The target is the tellurite resistance protein TerB from Stackebrandtia endophytica.

Target sequence: MLKGEADKAAELARSIEDAPWTESGALLTAVCGILAEERFEADESPAAIRVFVDEMLQNYADADPPLKPLMCEVAARVALGELQLLKGLDLNDLAIHQMAFMNKIVQDAELSPGEIDELLDDAMTLVEEL

Starting nanobody, numbered sequentially along the chain: QVQLQESGGGLVQAGGSLTLSCAVSGLTRFISAMGWFRQAPGKEREFVAAIRWKGGKTYYTDSVKGRFTISRDNAKNTVFLQMNSLKPEDTAVYYCAARLILSLGLLGLPEGYAYWGQGTQVTVSS

All structures and outcomes here come from computation, not from measurement.

## Mutant 1

Does changing the binder's Gly55 to Ser and Leu104 to Gly give stronger binding than the starting design?

Result: Yes, predicted binding is much stronger. The starting design has no reliable pose, but here Ser55 in CDR2 makes side-chain and backbone hydrogen bonds to target Glu41. Gly104 in CDR3 only grazes target Leu80 and Gly81. Either the new hydroxyl or the reduced bulk could be responsible. This mutant becomes the parent, the design on which further mutations are made.

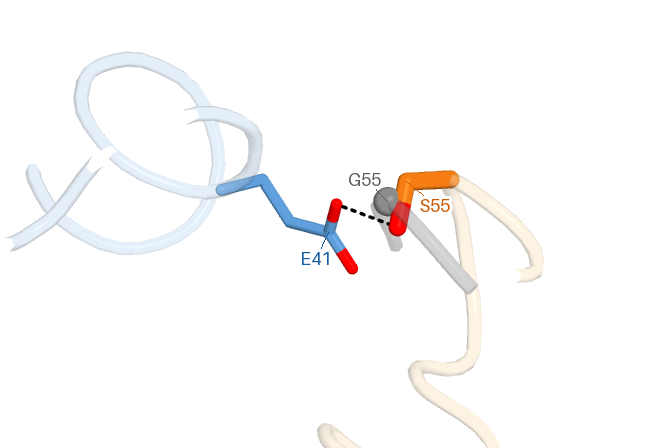
Gly55 to Ser beside target Glu41, with the old side chain gray, the new one orange and target residues blue. These views use one predicted model apiece and draw its polar contacts as dashes; some don't hold up in repeat predictions, and the text doesn't count them.

## Mutant 2

With Phe30 to Leu and Ser103 to Gly, would the binder hold the target more firmly?

Result: Yes, more firmly, by prediction. Leu30 in CDR1 rests on target Asp122, Thr125 and Leu126, as Phe did, and Gly103, like Ser, hardly meets the target. The binder's Leu100 and Leu102 now reach target Leu126, suggesting that smaller side chains let the loops settle closer. The gain comes despite a lost hydrogen bond from Ser55 to target Glu41. Both mutations pass into the new parent.

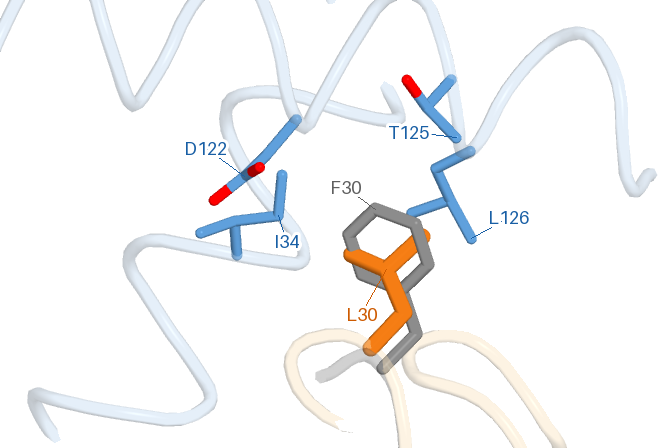
Phe30 to Leu, with target Ile34, Asp122, Thr125 and Leu126.

## Mutant 3

Is binding lower or higher after Lys54 to Asn, Leu102 to Tyr and Tyr115 to His?

Result: Much lower in the model, which finds no dependable pose. In the parent, Lys54 forms a salt bridge with target Glu38, Leu102 lies against target Thr29, Gly33, Ala79 and Leu126, and Tyr115 in CDR3 hydrogen-bonds to target Glu129. Removing a charge, enlarging a packed side chain and shortening a donor could each hurt. The parent stays.

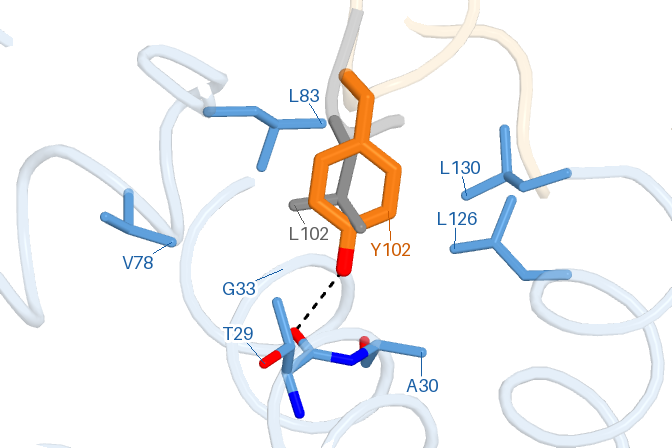
Leu102 to Tyr among target Thr29, Gly33, Leu126 and Leu130.

## Mutant 4

Does the mutant with Leu27 to Pro, Leu100 to Phe and Tyr115 to Trp grip more tightly?

Result: Seemingly not; its predicted grip loosens sharply, and its placement is uncertain. The parent's Leu27 in CDR1 covers target Thr125 and Glu129, while Leu100 covers target Leu126 and Glu129. Proline may distort the loop, and larger rings may crowd this helix, though the effects cannot be separated.

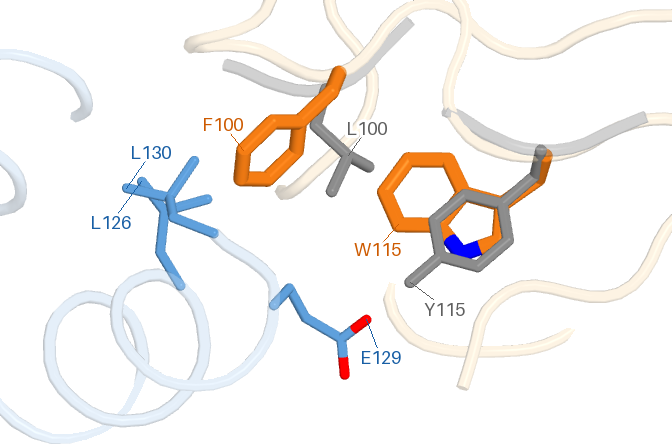
Leu100 to Phe and Tyr115 to Trp, laid onto the parent's pose near target Leu126, Glu129 and Leu130.

## Mutant 5

Should Lys54 to Tyr with Ile101 to Glu be considered a downgrade?

Result: Yes, a large predicted downgrade, without a credible pose. The parent's Ile101 in CDR3 nestles against target Gly33, Ile34, Glu37 and Leu126. Glutamate would put a negative charge on a mostly nonpolar patch beside another acid, a likely penalty. Tyr54 also gives up the charge that pairs with target Glu38.

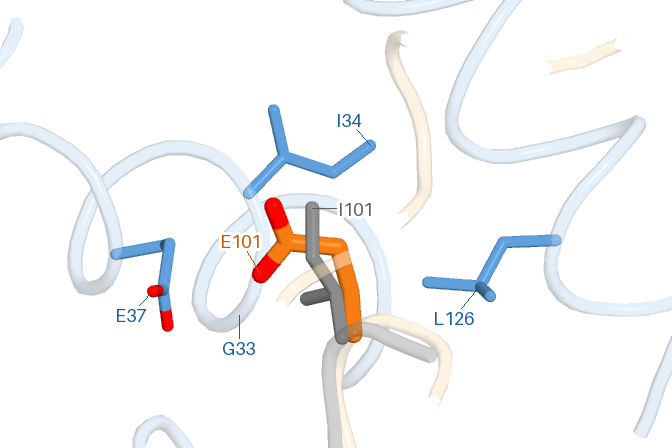
Ile101 to Glu, with target Gly33, Ile34, Glu37 and Leu126.

## Mutant 6

What verdict do Leu27 to Arg and Tyr115 to Ala earn?

Result: Unfavorable; predicted binding goes down. Arg27 keeps the contact with target Thr125 and forms salt bridges to target Glu128 and Glu129, but Ala115 cannot make tyrosine's hydrogen bond. Leu100 also leaves target Leu126, and Leu102 leaves target Thr29. The new charge pairs, and added contacts at target Glu37 and Glu41, apparently fail to repay these losses.

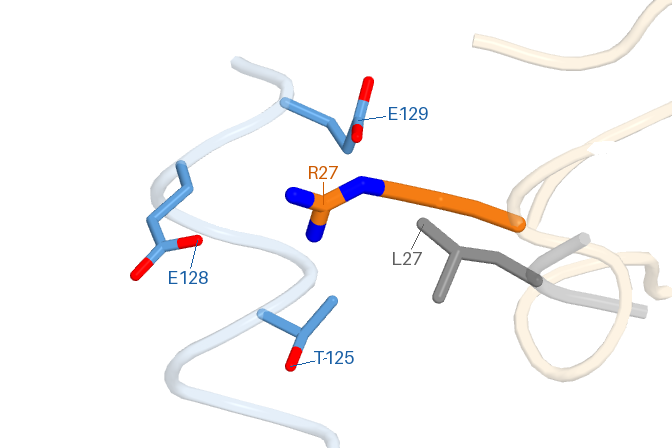
Leu27 to Arg near target Thr125, Glu128 and Glu129.

## Mutant 7

Do Leu102 to Ser and Tyr115 to Phe bring about stronger binding?

Result: No, modelled binding weakens greatly. Ser102 merely brushes the target patch around Thr29, Gly33 and Ala79 that leucine fills. Phe115 keeps the ring but lacks the hydroxyl, so the hydrogen bond to target Glu129 disappears. Both losses plausibly contribute.

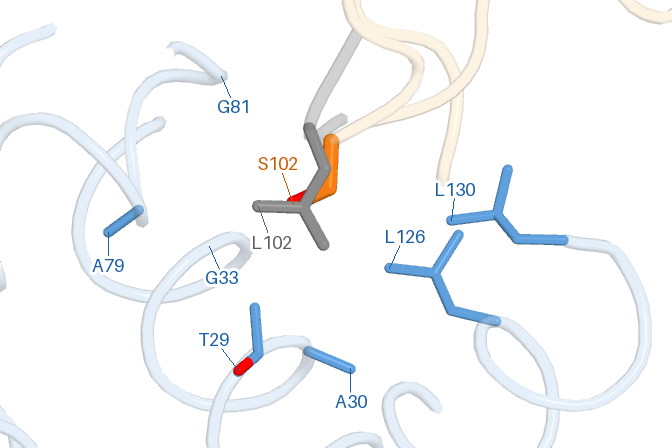
Leu102 to Ser among target Thr29, Gly33, Ala79 and Leu126.

## Mutant 8

Would Leu30 to Phe, Arg52 to Val and Tyr115 to Ile give a firmer hold?

Result: No, the predicted hold is far less firm, and no trustworthy pose emerges. The parent's Arg52 in CDR2 forms salt bridges with target Glu37 and Glu44. Valine cannot replace them, nor can Ile115 hydrogen-bond through its side chain to target Glu129. Since Mutant 1 docks with Phe30, these polar losses are the likelier causes.

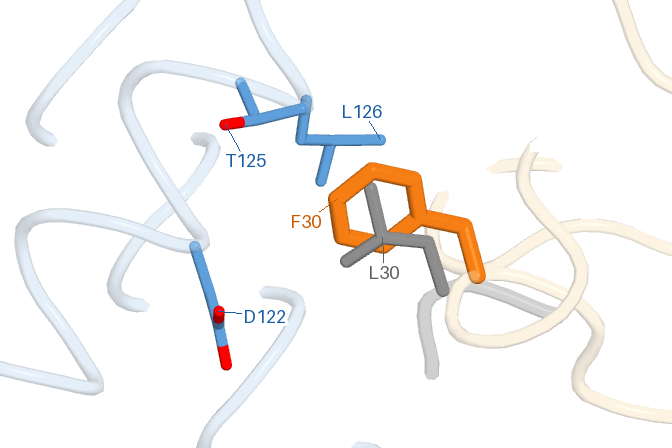
Leu30 to Phe, with target Asp122, Thr125 and Leu126.

## Mutant 9

Is binding lower or higher after Leu30 to Ile and Ser55 to Asn?

Result: Lower, as computed. Ile30 keeps target Leu126 and reaches Glu129 but leaves Asp122 and Thr125, perhaps because branching next to the backbone changes its fit. Asn55 hydrogen-bonds to the backbone of target Glu41, which Ser55 only skims, yet the pair still falls short of the parent.

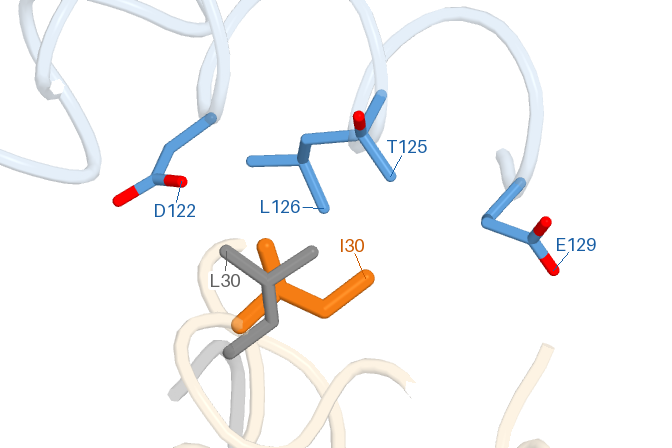
Leu30 to Ile near target Asp122, Thr125, Leu126 and Glu129.

## Mutant 10

Does the mutant with Ile101 to Asn and Gly103 to Leu hold on more tightly?

Result: Seemingly not; its modelled grip is far looser. Asn101 retains target Glu37 but loses Gly33, Ile34 and Leu126, as might be expected of a polar amide on a nonpolar surface. Leu103 finds no lasting contact. Fresh packing by Ser32 on target Glu37 and Leu102 on target Ala30 does not compensate.

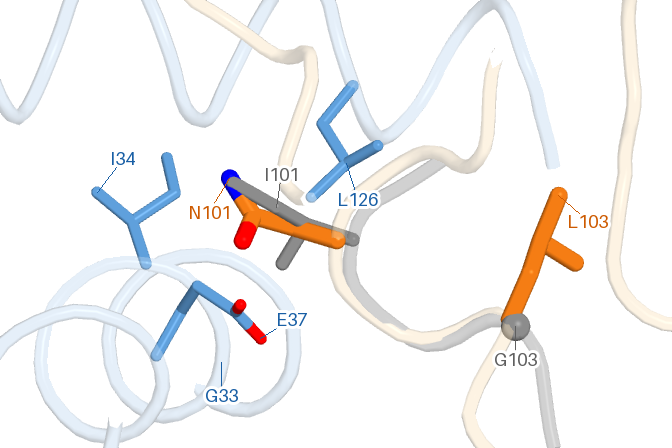
Ile101 to Asn and Gly103 to Leu, with target Gly33, Ile34, Glu37 and Leu126.

## Mutant 11

Is Arg29 to Leu with Ile101 to Tyr a step down from the parent?

Result: Yes, a steep predicted step down. Leu29 in CDR1 touches target Thr125 but forfeits arginine's salt bridge to target Asp122. Tyr101 keeps target Ile34 and Glu37 while losing Gly33 and Leu126, possibly because the ring is too large. The pose shifts, and the binder's Gln1, Leu27 and Leu30 lose contacts with target Glu129, Thr125 and Asp122, respectively.

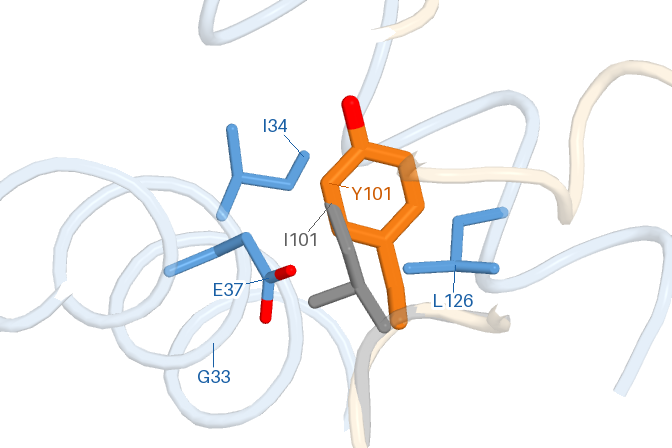
Ile101 to Tyr, with target Gly33, Ile34, Glu37 and Leu126.

## Mutant 12

What is the verdict on Arg29 to Ser, Gly104 to Thr and Tyr115 to Asn?

Result: Very unfavorable; computed binding falls steeply. Ser29 scarcely reaches target Asp122, and Asn115 no longer holds target Glu129, probably because both are too short. Thr104 gains packing on target Leu83, but Leu30, Arg52 and Leu100 lose contacts with target Asp122, Glu37 and Leu126, respectively.

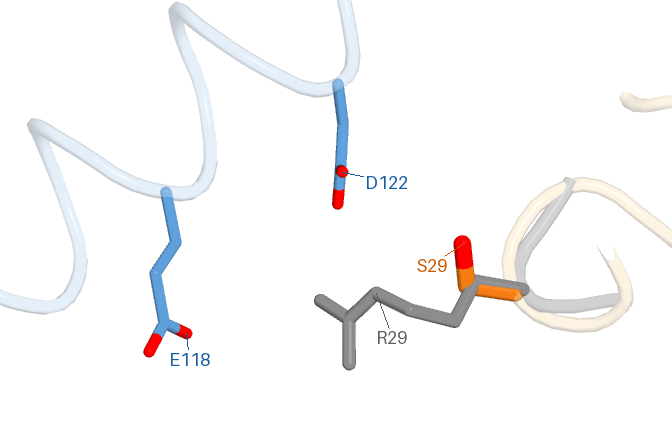
Arg29 to Ser near target Glu118 and Asp122.

## Mutant 13

Do Ile101 to Val and Leu102 to Phe strengthen binding?

Result: No, predicted binding weakens a great deal. Val101 meets the same target residues as isoleucine, and Phe102 keeps leucine's partners while adding target Ala30, Gly81, Leu83 and Leu130. Leu100 does lose target Leu126, hinting that the ring displaces its neighbor, but the contacts do not explain so large a drop.

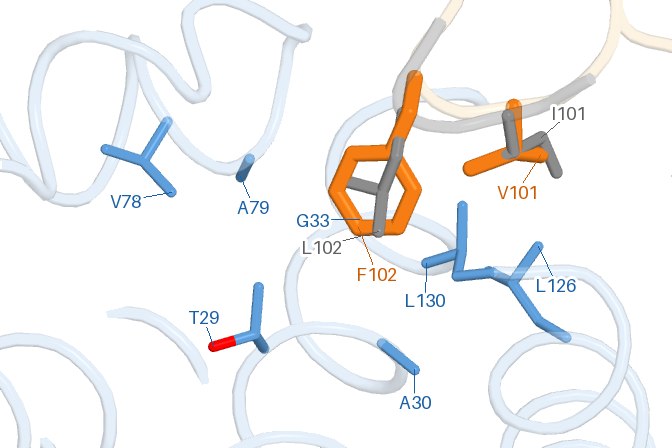
Leu102 to Phe and Ile101 to Val, with target Thr29, Gly33, Ala79, Leu126 and Leu130.

## Mutant 14

With Arg52 to Pro and Gly103 to Tyr, would the binder hold on more firmly?

Result: No, far less firmly in the model. Pro52 abandons the salt bridges to target Glu37 and Glu44. Tyr103 reaches target Leu130, but Gln1 and Leu27 lose their holds on target Glu129, and Leu102 comes off target Leu126. Lost charge and altered loop shape may both matter.

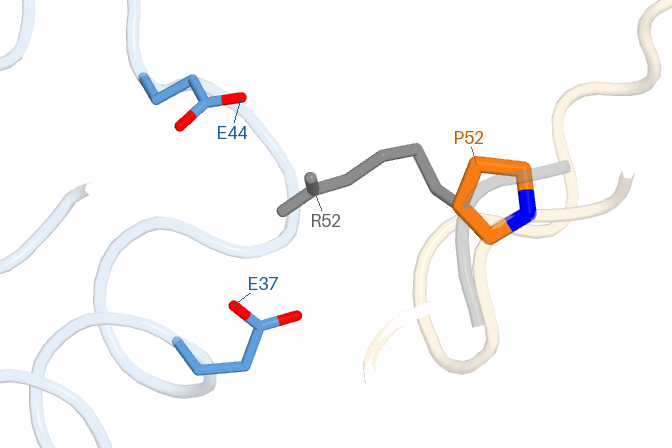
Arg52 to Pro beside target Glu37 and Glu44.

## Mutant 15

Is binding lower or higher after Arg52 to Lys, Lys54 to Arg and Ala114 to Leu?

Result: Higher, according to the prediction. Lys52 keeps the salt bridge to target Glu44, though not to Glu37. Arg54 lies across target Glu37, Glu38 and Glu41, adding a salt bridge with Glu41 to the one with Glu38. Leu114 in CDR3 makes glancing contact with target Glu129, where alanine has no steady contact. Arginine's broad charged group may suit this acidic cluster, although no mutant isolates it. All three mutations enter the new parent.

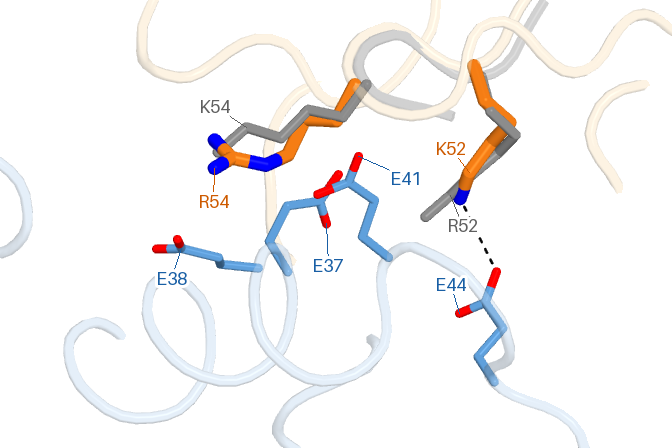
Lys54 to Arg and Arg52 to Lys, with target Glu37, Glu38, Glu41 and Glu44.

## Mutant 16

Does the mutant with Ser32 to Asn, Leu100 to Thr and Ile101 to Leu grip more tightly?

Result: Seemingly not; the predicted grip is much looser, with no reliable pose. The parent's Ser32 in CDR1 only grazes target Glu37, whereas Leu100 and Ile101 both press on target Leu126. Threonine offers less nonpolar surface and leucine branches differently from isoleucine, so this central packing may be disrupted.

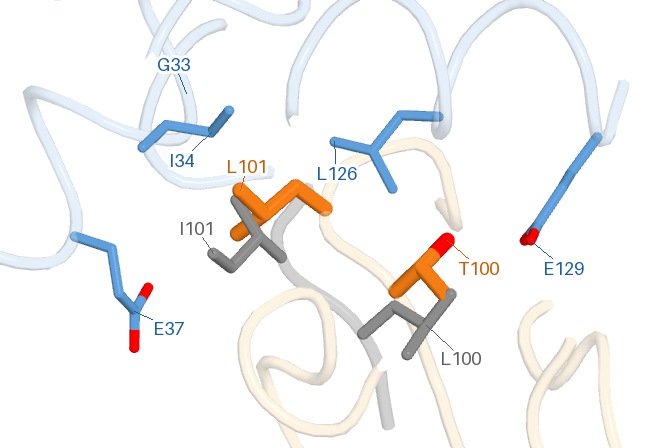
Ile101 to Leu and Leu100 to Thr, with target Gly33, Ile34, Glu37, Leu126 and Glu129.

## Mutant 17

Should Arg54 to Tyr with Gly103 to Thr count as a downgrade?

Result: Yes, a predicted downgrade. Tyr54 still lies on target Glu37 and Glu41 but makes neither of arginine's salt bridges, suggesting that packing cannot replace charge here. Thr103 offers only a faint contact with target Leu130. The parent stays.

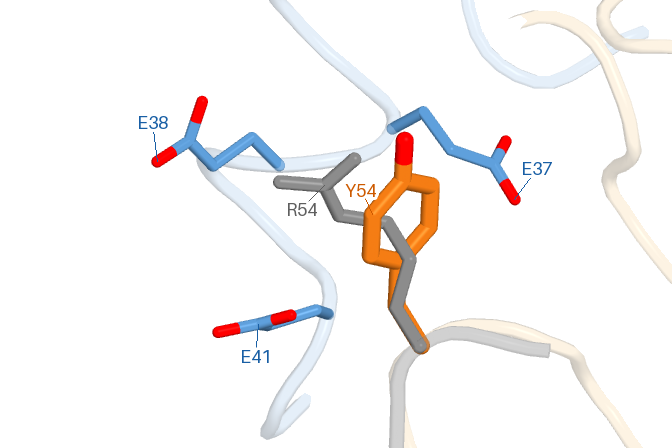
Arg54 to Tyr against target Glu37, Glu38 and Glu41.

## What the target favors

Mutant 15 is the best design overall, with a confidently modelled interface and far better predicted binding than the start. It carries Phe30 to Leu, Arg52 to Lys, Lys54 to Arg, Gly55 to Ser, Ser103 to Gly, Leu104 to Gly and Ala114 to Leu.

Final sequence: QVQLQESGGGLVQAGGSLTLSCAVSGLTRLISAMGWFRQAPGKEREFVAAIKWRSGKTYYTDSVKGRFTISRDNAKNTVFLQMNSLKPEDTAVYYCAARLILGGGLLGLPEGYLYWGQGTQVTVSS

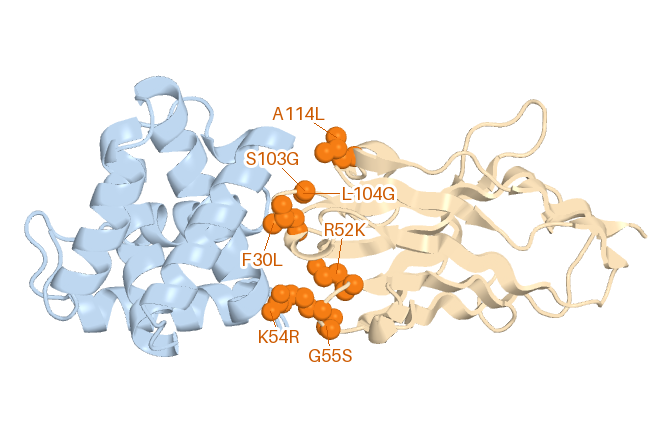
The final complex, with the target pale blue, the binder pale orange and side chains that differ from the start as orange spheres.

The predictions favor a medium-sized aliphatic core. The binder's Leu30, Leu100, Ile101 and Leu102 converge on target Leu126, with Ile101 and Leu102 also covering the helix around target Gly33. Leu27 extends the packing to target Thr125 and Glu129.

Around this core, they favor positive charges facing the target's acids: Arg29 for Asp122, Lys52 for Glu44, and Arg54 for Glu38 and Glu41. Target Glu129 takes hydrogen bonds from the binder's Tyr115 and the backbone of Gln1. Glycine appears to suit binder positions 103 and 104.

The predictions argue against polar or aromatic replacements in the core, neutralizing those positive charges, and replacing Tyr115. Since every mutant combines mutations, these preferences are inferred from recurring patterns rather than established one residue at a time.